# Tuning a minibinder against a bacterial restriction endonuclease

The target is a bacterial restriction endonuclease, or possibly one domain of it. Its binding site combines strand and helix surfaces, with aromatic, aliphatic and charged side chains.

Target sequence: MENGLSIGKDNVVSLVTDKGVGDLLKPLSKEIFLFDSYVAGTTHLDDDSVLNEIKKGDKLTLRREDNKFDANAILVLTSENKKLGYVPEKDNIVFSRLMDAGKLLVAKINRIDHKGSFTQINIGIYLVDF

Starting minibinder, 81 residues: PPDGPLTEEERRWGDTMVELYAVVAENPEEDEEDPYDGLFEAFLSQMVRHLLAQGRARTPEEAERRLRELIAYAKERAARQ

The two are predicted to dock like this:
Amino acid sequence: MENGLSIGKDNVVSLVTDKGVGDLLKPLSKEIFLFDSYVAGTTHLDDDSVLNEIKKGDKLTLRREDNKFDANAILVLTSENKKLGYVPEKDNIVFSRLMDAGKLLVAKINRIDHKGSFTQINIGIYLVDF
Amino acid sequence: PPDGPLTEEERRWGDTMVELYAVVAENPEEDEEDPYDGLFEAFLSQMVRHLLAQGRARTPEEAERRLRELIAYAKERAARQ
């Protein structure tokens, strides 16, 4: 059924509910703010050169990880799939359940503070809504 | 609410809260330690700040009233499932 054509000449987003078309849906997606958090575990990276490559505004990938220490573990990765760390355990349960229910979440860097050998990365977590 | 209909972002945020509520209700077998009760208030608080920063609300109270109406709607929809 092709009646899902966008009618809006402006900002009206029309979701084609009868058919999913992957690349066609990208221009219609929106990022809905959910929560401000940070990246945990930046001091334990195998390759910490990534900490000098990131900048404010970078979009980050969130990925569920099978992790015996935290059943709700969520990896934080750069767009080049380099590990930055994890969503903190104290913040991750709701997001892990949303992701397990099939929702796409992304993060964006709000601020980076280099505090000697420690790098603090503040992120916003967003729902990608098609 | 003083100045018109909910924005598309506000409406989709409400739909997200409905879905979150449904996901929580679907897994009741764990102890209900109720970290989820506080999570709705935390999400509300963060969205209030977001709306104020966007200029979509004039006061925190106005933003909070609109968003609590969305939460009530989300809970009503979830209860009908």
């Amino acid at each position: 059924m092709e009646n899902g054509l966008s009618i809006g000449k402006d900002n009206v987003v029309s979701l084609v509910t009868d058919k999913g078309v992957g690349d066609l849906l990208k221009p219609l997606s929106k990022e809905i703010f959910l929560f401000d958090s940070y990246v945990a575990g930046t001091t334990h990276l195998d390759d910490d050169s990534v900490l000098n490559e990131i900048k404010k505004g970078d979009k980050l990938t969130l990925r569920r990880e099978d992790n015996k220490f935290d059943a709700n573990a969520i990896l934080v990765l750069t767009s080049e799939n380099k590990k930055l760390g994890y969503v903190p355990e104290k913040d991750n349960i709701v997001f892990s359940r949303l992701m397990d229910a099939g929702k796409l979440l992304v993060a964006k860097i709000n601020r980076i503070d280099h505090k000697g050998s420690f790098t603090q990365i503040n992120i916003g977590i967003y729902l990608v809504d098609f | 609410p003083p100045d018109g209909p909910l924005t598309e972002e506000e409406r989709r945020w409400g739909d997200t809260m409905v879905e979150l509520y449904a996901v929580v209700a679907e897994n009741p077998e764990e102890d209900e330690e109720d970290p989820y009760d506080g999570l709705f208030e935390a999400f509300l608080s963060q969205m209030v700040r977001h709306l104020l920063a966007q200029g979509r609300a004039r006061t925190p109270e106005e933003a909070e009233r609109r968003l609590r109406e969305l939460i009530a709607y989300a809970k009503e929809r979830a209860a009908r499932q």

All structures and binding outcomes here are computed, not measured. Each variant is built on the running best, initially the starting design, and compared with it. Edits always refer to binder residues.

## 1. p.Leu20Phe and p.Leu39Val

Binder Leu20, in helix 1, rests on target Val94 and Leu98, while Leu39, in helix 2, also meets Val94. Do these edits improve recognition?

Prediction: No; recognition is about the same, and neither is kept. The pose shifts, and both new residues touch target Val94, though position 20 loses Leu98. This patch seems to tolerate some variation in hydrophobic shape.

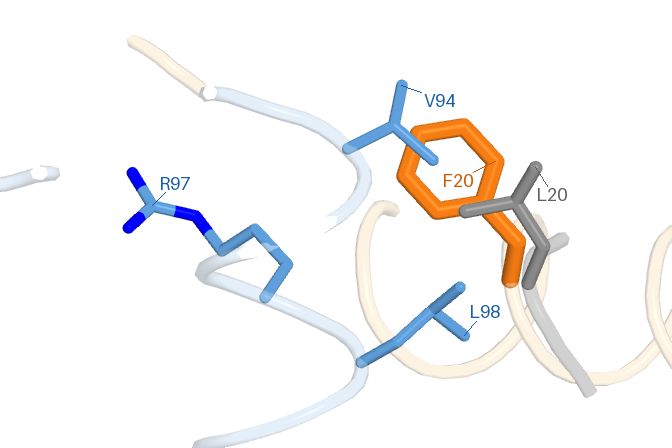
p.Leu20Phe near target Val94, Arg97 and Leu98, with the old side chain gray, the new one orange and target residues blue. The close-ups each come from a single predicted structure, whose polar contacts are dashed; the text goes by what most predictions agree on, which may be fewer bonds.

## 2. p.Leu20Tyr and p.His50Val

Binder Leu20 contacts target Val94 and Leu98, and binder His50, in helix 2, lies against target Phe33. Can this variant out-bind the running best?

Prediction: No, it falls short and is dropped. The binder cannot be placed reliably. A hydroxyl may be costly in the nonpolar patch, or valine too short to reach target Phe33.

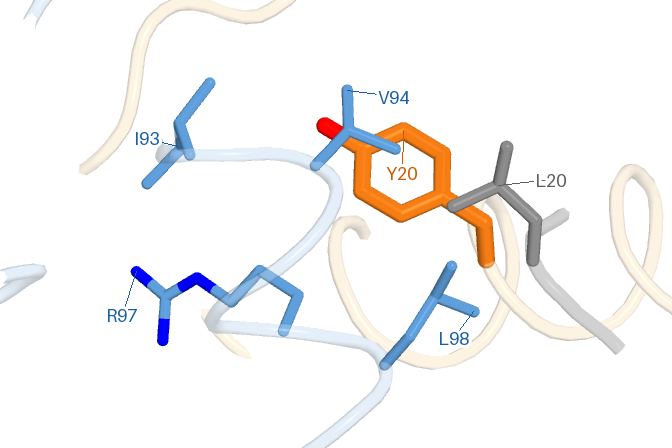
p.Leu20Tyr with target Ile93, Val94, Arg97 and Leu98.

## 3. p.Glu8Leu and p.Tyr36Phe

Binder Glu8, in helix 1, forms a salt bridge with target Lys30. Binder Tyr36, in helix 2, touches target Ile93 and hydrogen-bonds to Arg97. What is the expected binding outcome?

Prediction: Likely comparable to the running best, which stays. In a shifted pose, Leu8 only grazes target Lys30, and Phe36 lies against target Ile93 and Arg97. Neither polar link appears essential.

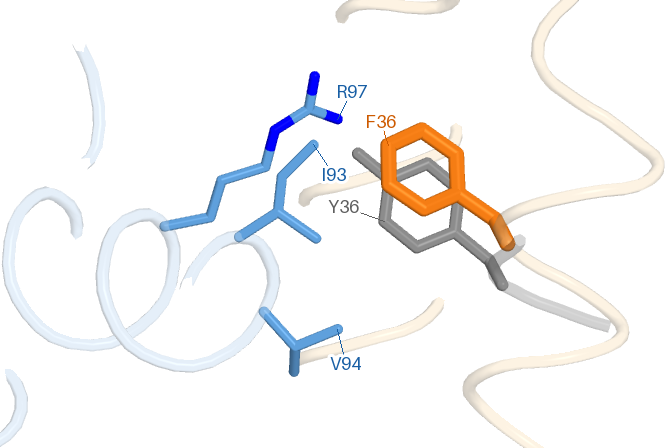
p.Tyr36Phe with target Ile93, Val94 and Arg97.

## 4. p.Glu8Leu

Here binder Glu8, the charge partner of target Lys30, changes alone. Does the binder hold on more or less avidly?

Prediction: Apparently neither, and the edit is not kept. The pose shifts and Leu8 makes no lasting target contact, suggesting that the salt bridge contributes little.

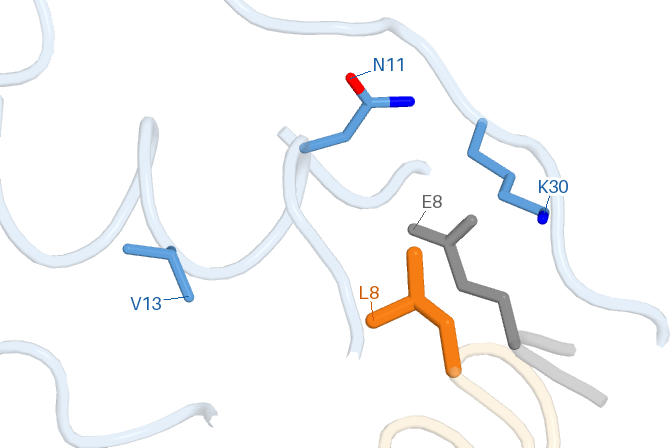
p.Glu8Leu with target Asn11, Val13 and Lys30.

## 5. p.Ala42Ser

Binder Ala42, in helix 2, brushes target Phe35. True or false: adding a hydroxyl here would impair recognition?

Prediction: False; recognition stays steady, and the starting design remains. Ser42 also brushes target Phe35, while the pose shifts and binder Tyr36 loses its hydrogen bond to target Arg97. So light a contact may suit either small residue.

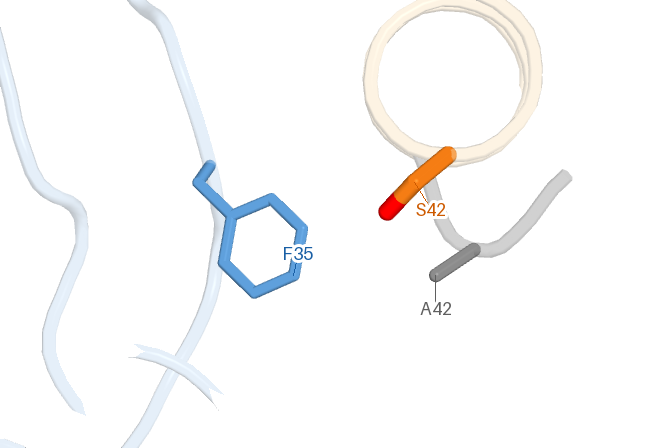
p.Ala42Ser beside target Phe35.

## 6. p.Leu39Gly and p.Gln46Glu

Binder Leu39 contacts target Val94. Binder Gln46, also in helix 2, sits against target Phe33, Phe35 and Asp36 and hydrogen-bonds to the Asp36 backbone. Could you please say whether this variant loses or gains affinity?

Prediction: It loses modelled affinity and is discarded. No dependable pose emerges. Glycine removes a hydrophobic side chain and may loosen the helix, while glutamate could be repelled by target Asp36.

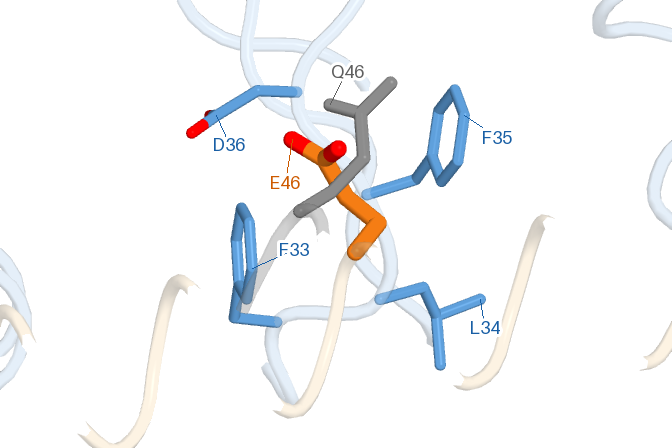
p.Gln46Glu with target Phe33, Leu34, Phe35 and Asp36.

## 7. p.Met47Lys and p.His50Arg

In binder helix 2, Met47 grazes target Phe33 and His50 rests against it. Do these edits confer improved recognition?

Prediction: Yes, recognition improves greatly, and this becomes the running best. Arg50 keeps the contact with target Phe33 and adds a salt bridge to Asp36 and a hydrogen bond to Tyr126. Binder Lys47 only grazes target Phe33. Arginine's reach and charged, hydrogen-donating tip offer a plausible explanation, although neither edit is tested alone.

The pose also shifts. Binder Leu20 trades target Val94 for Leu34, binder Thr16 leaves target Leu127, and binder Tyr36 loses its bond to target Arg97.

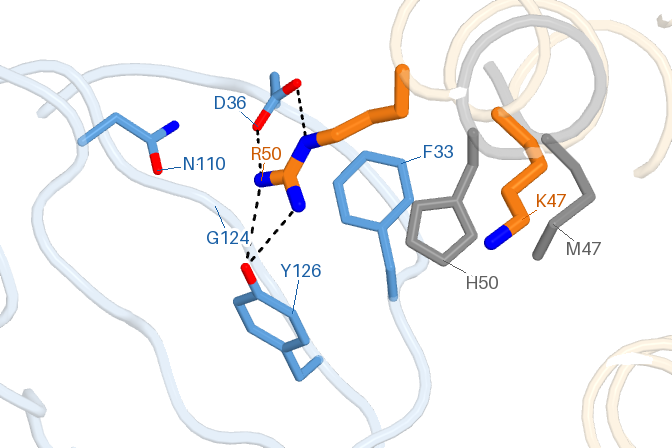
p.His50Arg and p.Met47Lys with target Phe33, Asp36 and Tyr126.

## 8. p.Tyr36Ile and p.Gln46His

Binder Tyr36 now has no stable target contact, while Gln46 still meets target Phe33, Phe35 and Asp36. Can this variant out-bind the running best?

Prediction: Yes, it can, and both edits carry forward. His46 preserves those contacts and the hydrogen bond to the target Asp36 backbone, while binder Ile36 finds no consistent partner. Binder Phe43 gains contact with target Val94. Histidine's ring may suit the aromatic surroundings, but the two edits' contributions cannot be separated.

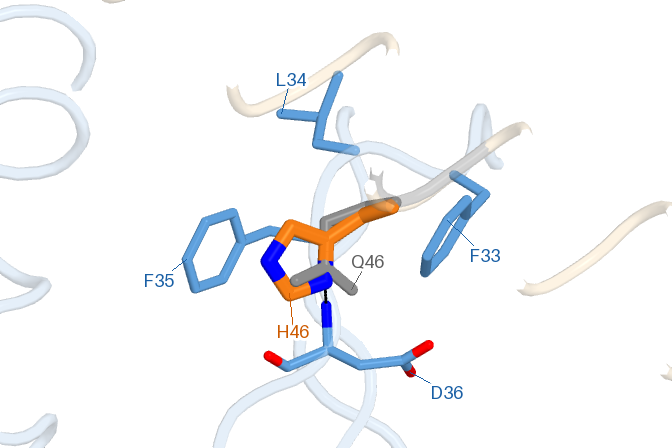
p.Gln46His with target Phe33, Leu34, Phe35 and Asp36.

## 9. p.Val23Tyr and p.His46Ile

Binder Val23, in helix 1, lightly touches target Leu98, Ala101 and Lys103. Binder His46 meets target Phe33 and Phe35 and bonds to the Asp36 backbone. How is binding expected to compare?

Prediction: Likely impaired, so the running best stands. The binder adopts a different pose, with Tyr23 against target Ile32, Lys103, Leu127 and Asp129, and binder Ile46 against target Phe35, Val94 and Phe95. Isoleucine's side chain cannot hydrogen-bond and tyrosine needs more room, so either could displace the binder.

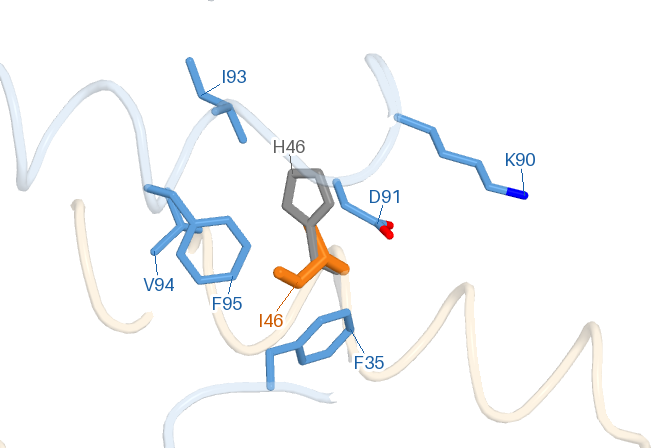
p.His46Ile with target Phe35, Val94 and Phe95, the old binder overlaid on the new pose.

## 10. p.Met17Gln and p.Val24Thr

In binder helix 1, Met17 brushes target Leu34, and Val24 makes a backbone hydrogen bond with target Arg97. After these edits, is binding more or less avid?

Prediction: Far less avid, it seems, and both are rejected. The binding geometry is uncertain. Both edits make nonpolar side chains polar, which might disturb packing at the interface or within the binder.

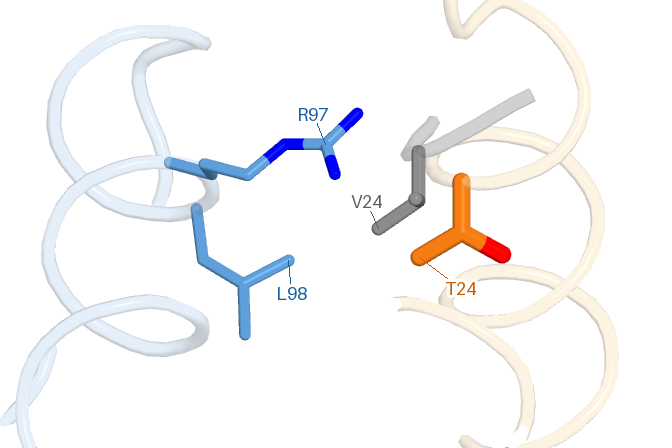
p.Val24Thr with target Arg97 and Leu98, the variant overlaid on the earlier pose.

## 11. p.Pro35Ala

Binder Pro35, in helix 2, has no persistent target contact. True or false: alanine here would impair recognition?

Prediction: False; recognition would improve, and the edit joins the running best. Ala35 only skims target Ile93. Elsewhere, binder Leu20 gains target Leu127 and binder Val24 settles against target Val94 and Arg97, though binder Asn27 loses a backbone hydrogen bond to that arginine. Removing proline's backbone constraint may let the helices seat better.

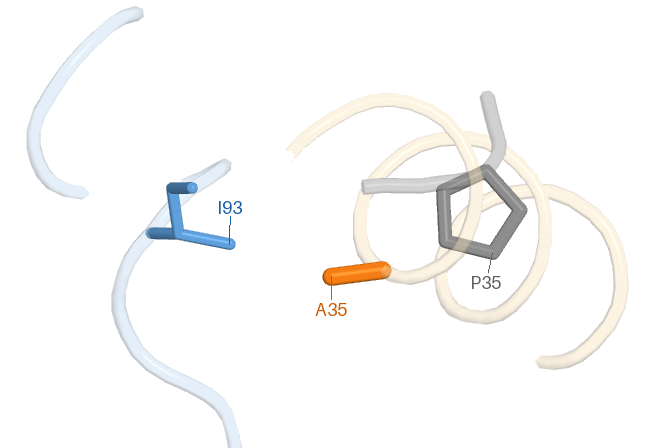
p.Pro35Ala with target Ile93, the old binder overlaid on the new pose.

## 12. p.Met17Phe and p.Glu32Asp

Binder Met17 grazes target Leu34. Binder Glu32, in helix 2, leans on target Ile93 and forms a salt bridge with Arg97. Would you kindly tell me whether affinity rises or falls?

Prediction: Computed affinity falls sharply, and neither edit is kept. In a shifted pose, Phe17 has no regular target partner, and Asp32 just reaches target Ile93, without the salt bridge. Binder Val23 gains target Ala101, but binder Arg12 loses its bridge to target Asp129, and binder Val24 and Leu39 lose packing against target Arg97 and Asp91, respectively. Aspartate may be too short, or phenylalanine too bulky.

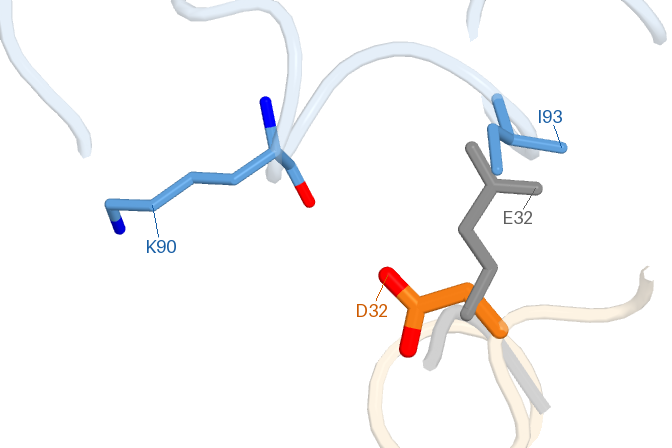
p.Glu32Asp with target Lys90 and Ile93, the old binder overlaid on the new pose.

## 13. p.Arg12Lys and p.Val24Ala

Binder Arg12, in helix 1, touches target Lys30 and pairs with Asp129. Binder Val24 nestles against target Val94, Arg97 and Leu98. Do these edits improve recognition?

Prediction: No, recognition worsens greatly, and the variant is dropped. Without a trustworthy pose, the cause is conjecture. Lysine keeps the charge but lacks arginine's forked tip, and alanine would cover less nonpolar surface.

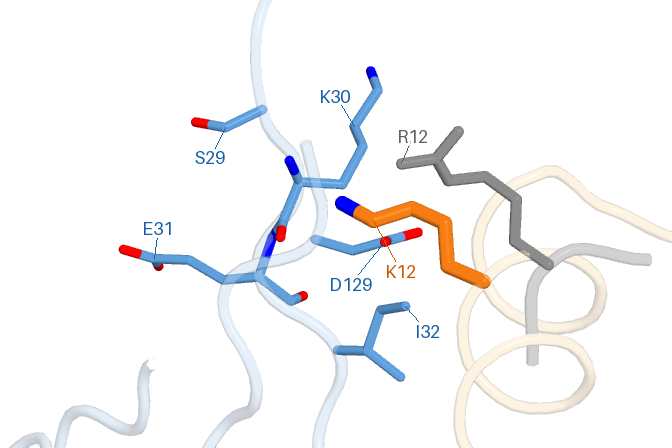
p.Arg12Lys with target Lys30 and Asp129, the variant overlaid on the earlier pose.

## 14. p.Thr16Trp and p.Leu39Ile

Binder Thr16, in helix 1, contacts target Ile32, and binder Leu39 fits against target Phe35, Asp91 and Val94. Can this variant out-bind the running best?

Prediction: No, it falls far short and is set aside. Its placement on the target is unresolved. Tryptophan may crowd the interface, or isoleucine's branching near the backbone may fit less well.

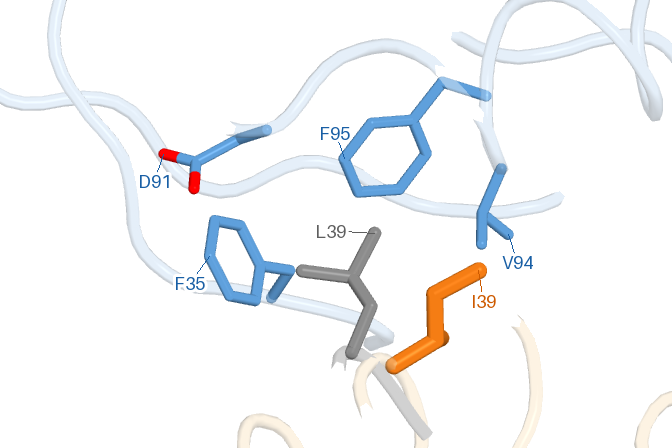
p.Leu39Ile with target Phe35, Asp91 and Val94, the variant overlaid on the earlier pose.

## 15. p.Phe43Val and p.Arg50Met

In binder helix 2, Phe43 spans target Leu34, Phe35, Val94 and Phe95, while binder Arg50 engages target Phe33, Asp36 and Tyr126. What binding outcome is expected?

Prediction: Likely much impaired, leaving the running best in place. Val43 reaches only target Leu34, and Met50 holds no steady contact. Contacts along binder helix 1 also rearrange. Losing both aromatic coverage and arginine's polar links probably explains the decline, in unknown proportions.

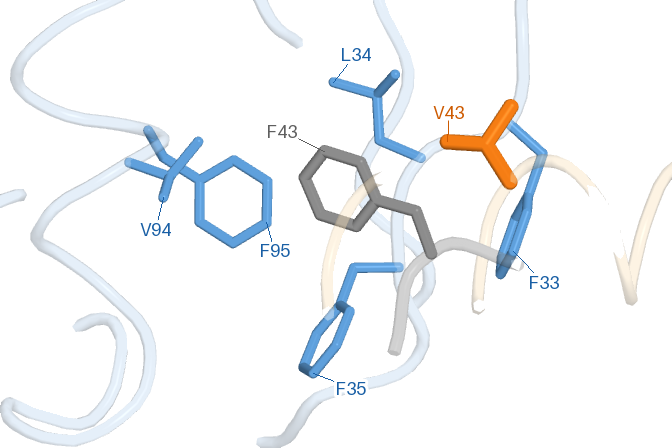
p.Phe43Val with target Leu34, Phe35, Val94 and Phe95.

## 16. p.Glu32Tyr

Binder Glu32 lies against target Ile93 and pairs with Arg97. With tyrosine there, does the binder bind more or less avidly?

Prediction: Much less avidly, it seems, and the edit is rejected. No reliable pose is found. This single edit shows the position's sensitivity and, together with the aspartate variant, suggests that both charge and reach matter.

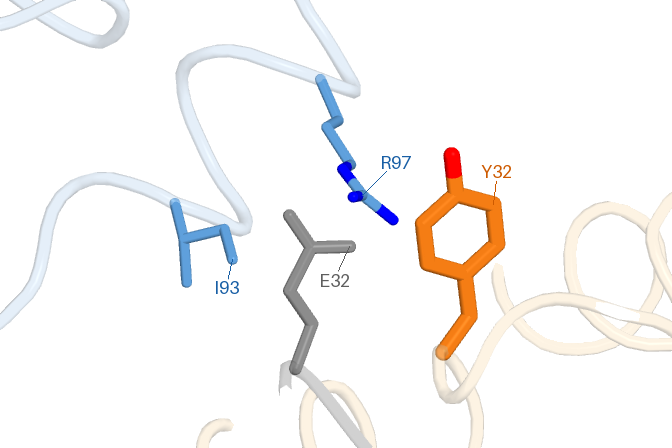
p.Glu32Tyr with target Ile93 and Arg97, the variant overlaid on the earlier pose.

## What does this target want from a binder?

The overall best is variant 11, carrying p.Pro35Ala, p.Tyr36Ile, p.Gln46His, p.Met47Lys and p.His50Arg. Its interface is confidently modelled, and it is predicted to bind far better than the start.

Final sequence: PPDGPLTEEERRWGDTMVELYAVVAENPEEDEEDAIDGLFEAFLSHKVRRLLAQGRARTPEEAERRLRELIAYAKERAARQ

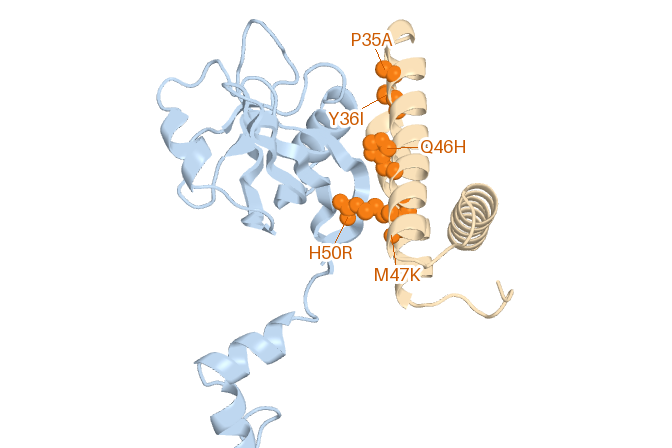
The final complex, with the target pale blue, the binder pale orange and side chains that differ from the start as orange spheres.

The predictions favor a hydrophobic center. Binder Phe43 supplies an aromatic ring across target Leu34, Phe35, Val94 and Phe95, supported by aliphatic binder residues Leu20, Val24 and Leu39.

Around it, they favor polar side chains that reach their partners: binder Arg50 to target Asp36 and Tyr126, binder His46 to the target Asp36 backbone, binder Glu32 to target Arg97, and binder Arg12 to target Asp129. Alanine is preferred to proline at binder position 35, while the edits tried at 8 and 42 matter little.

They disfavor replacing binder Glu32 with tyrosine. Less certainly, because these edits come in pairs, they also disfavor glycine at 39, smaller residues at 24 or 43, added polarity at 17, 20 or 24, bulky rings at 16 or 23, and nonpolar side chains at 46 or 50.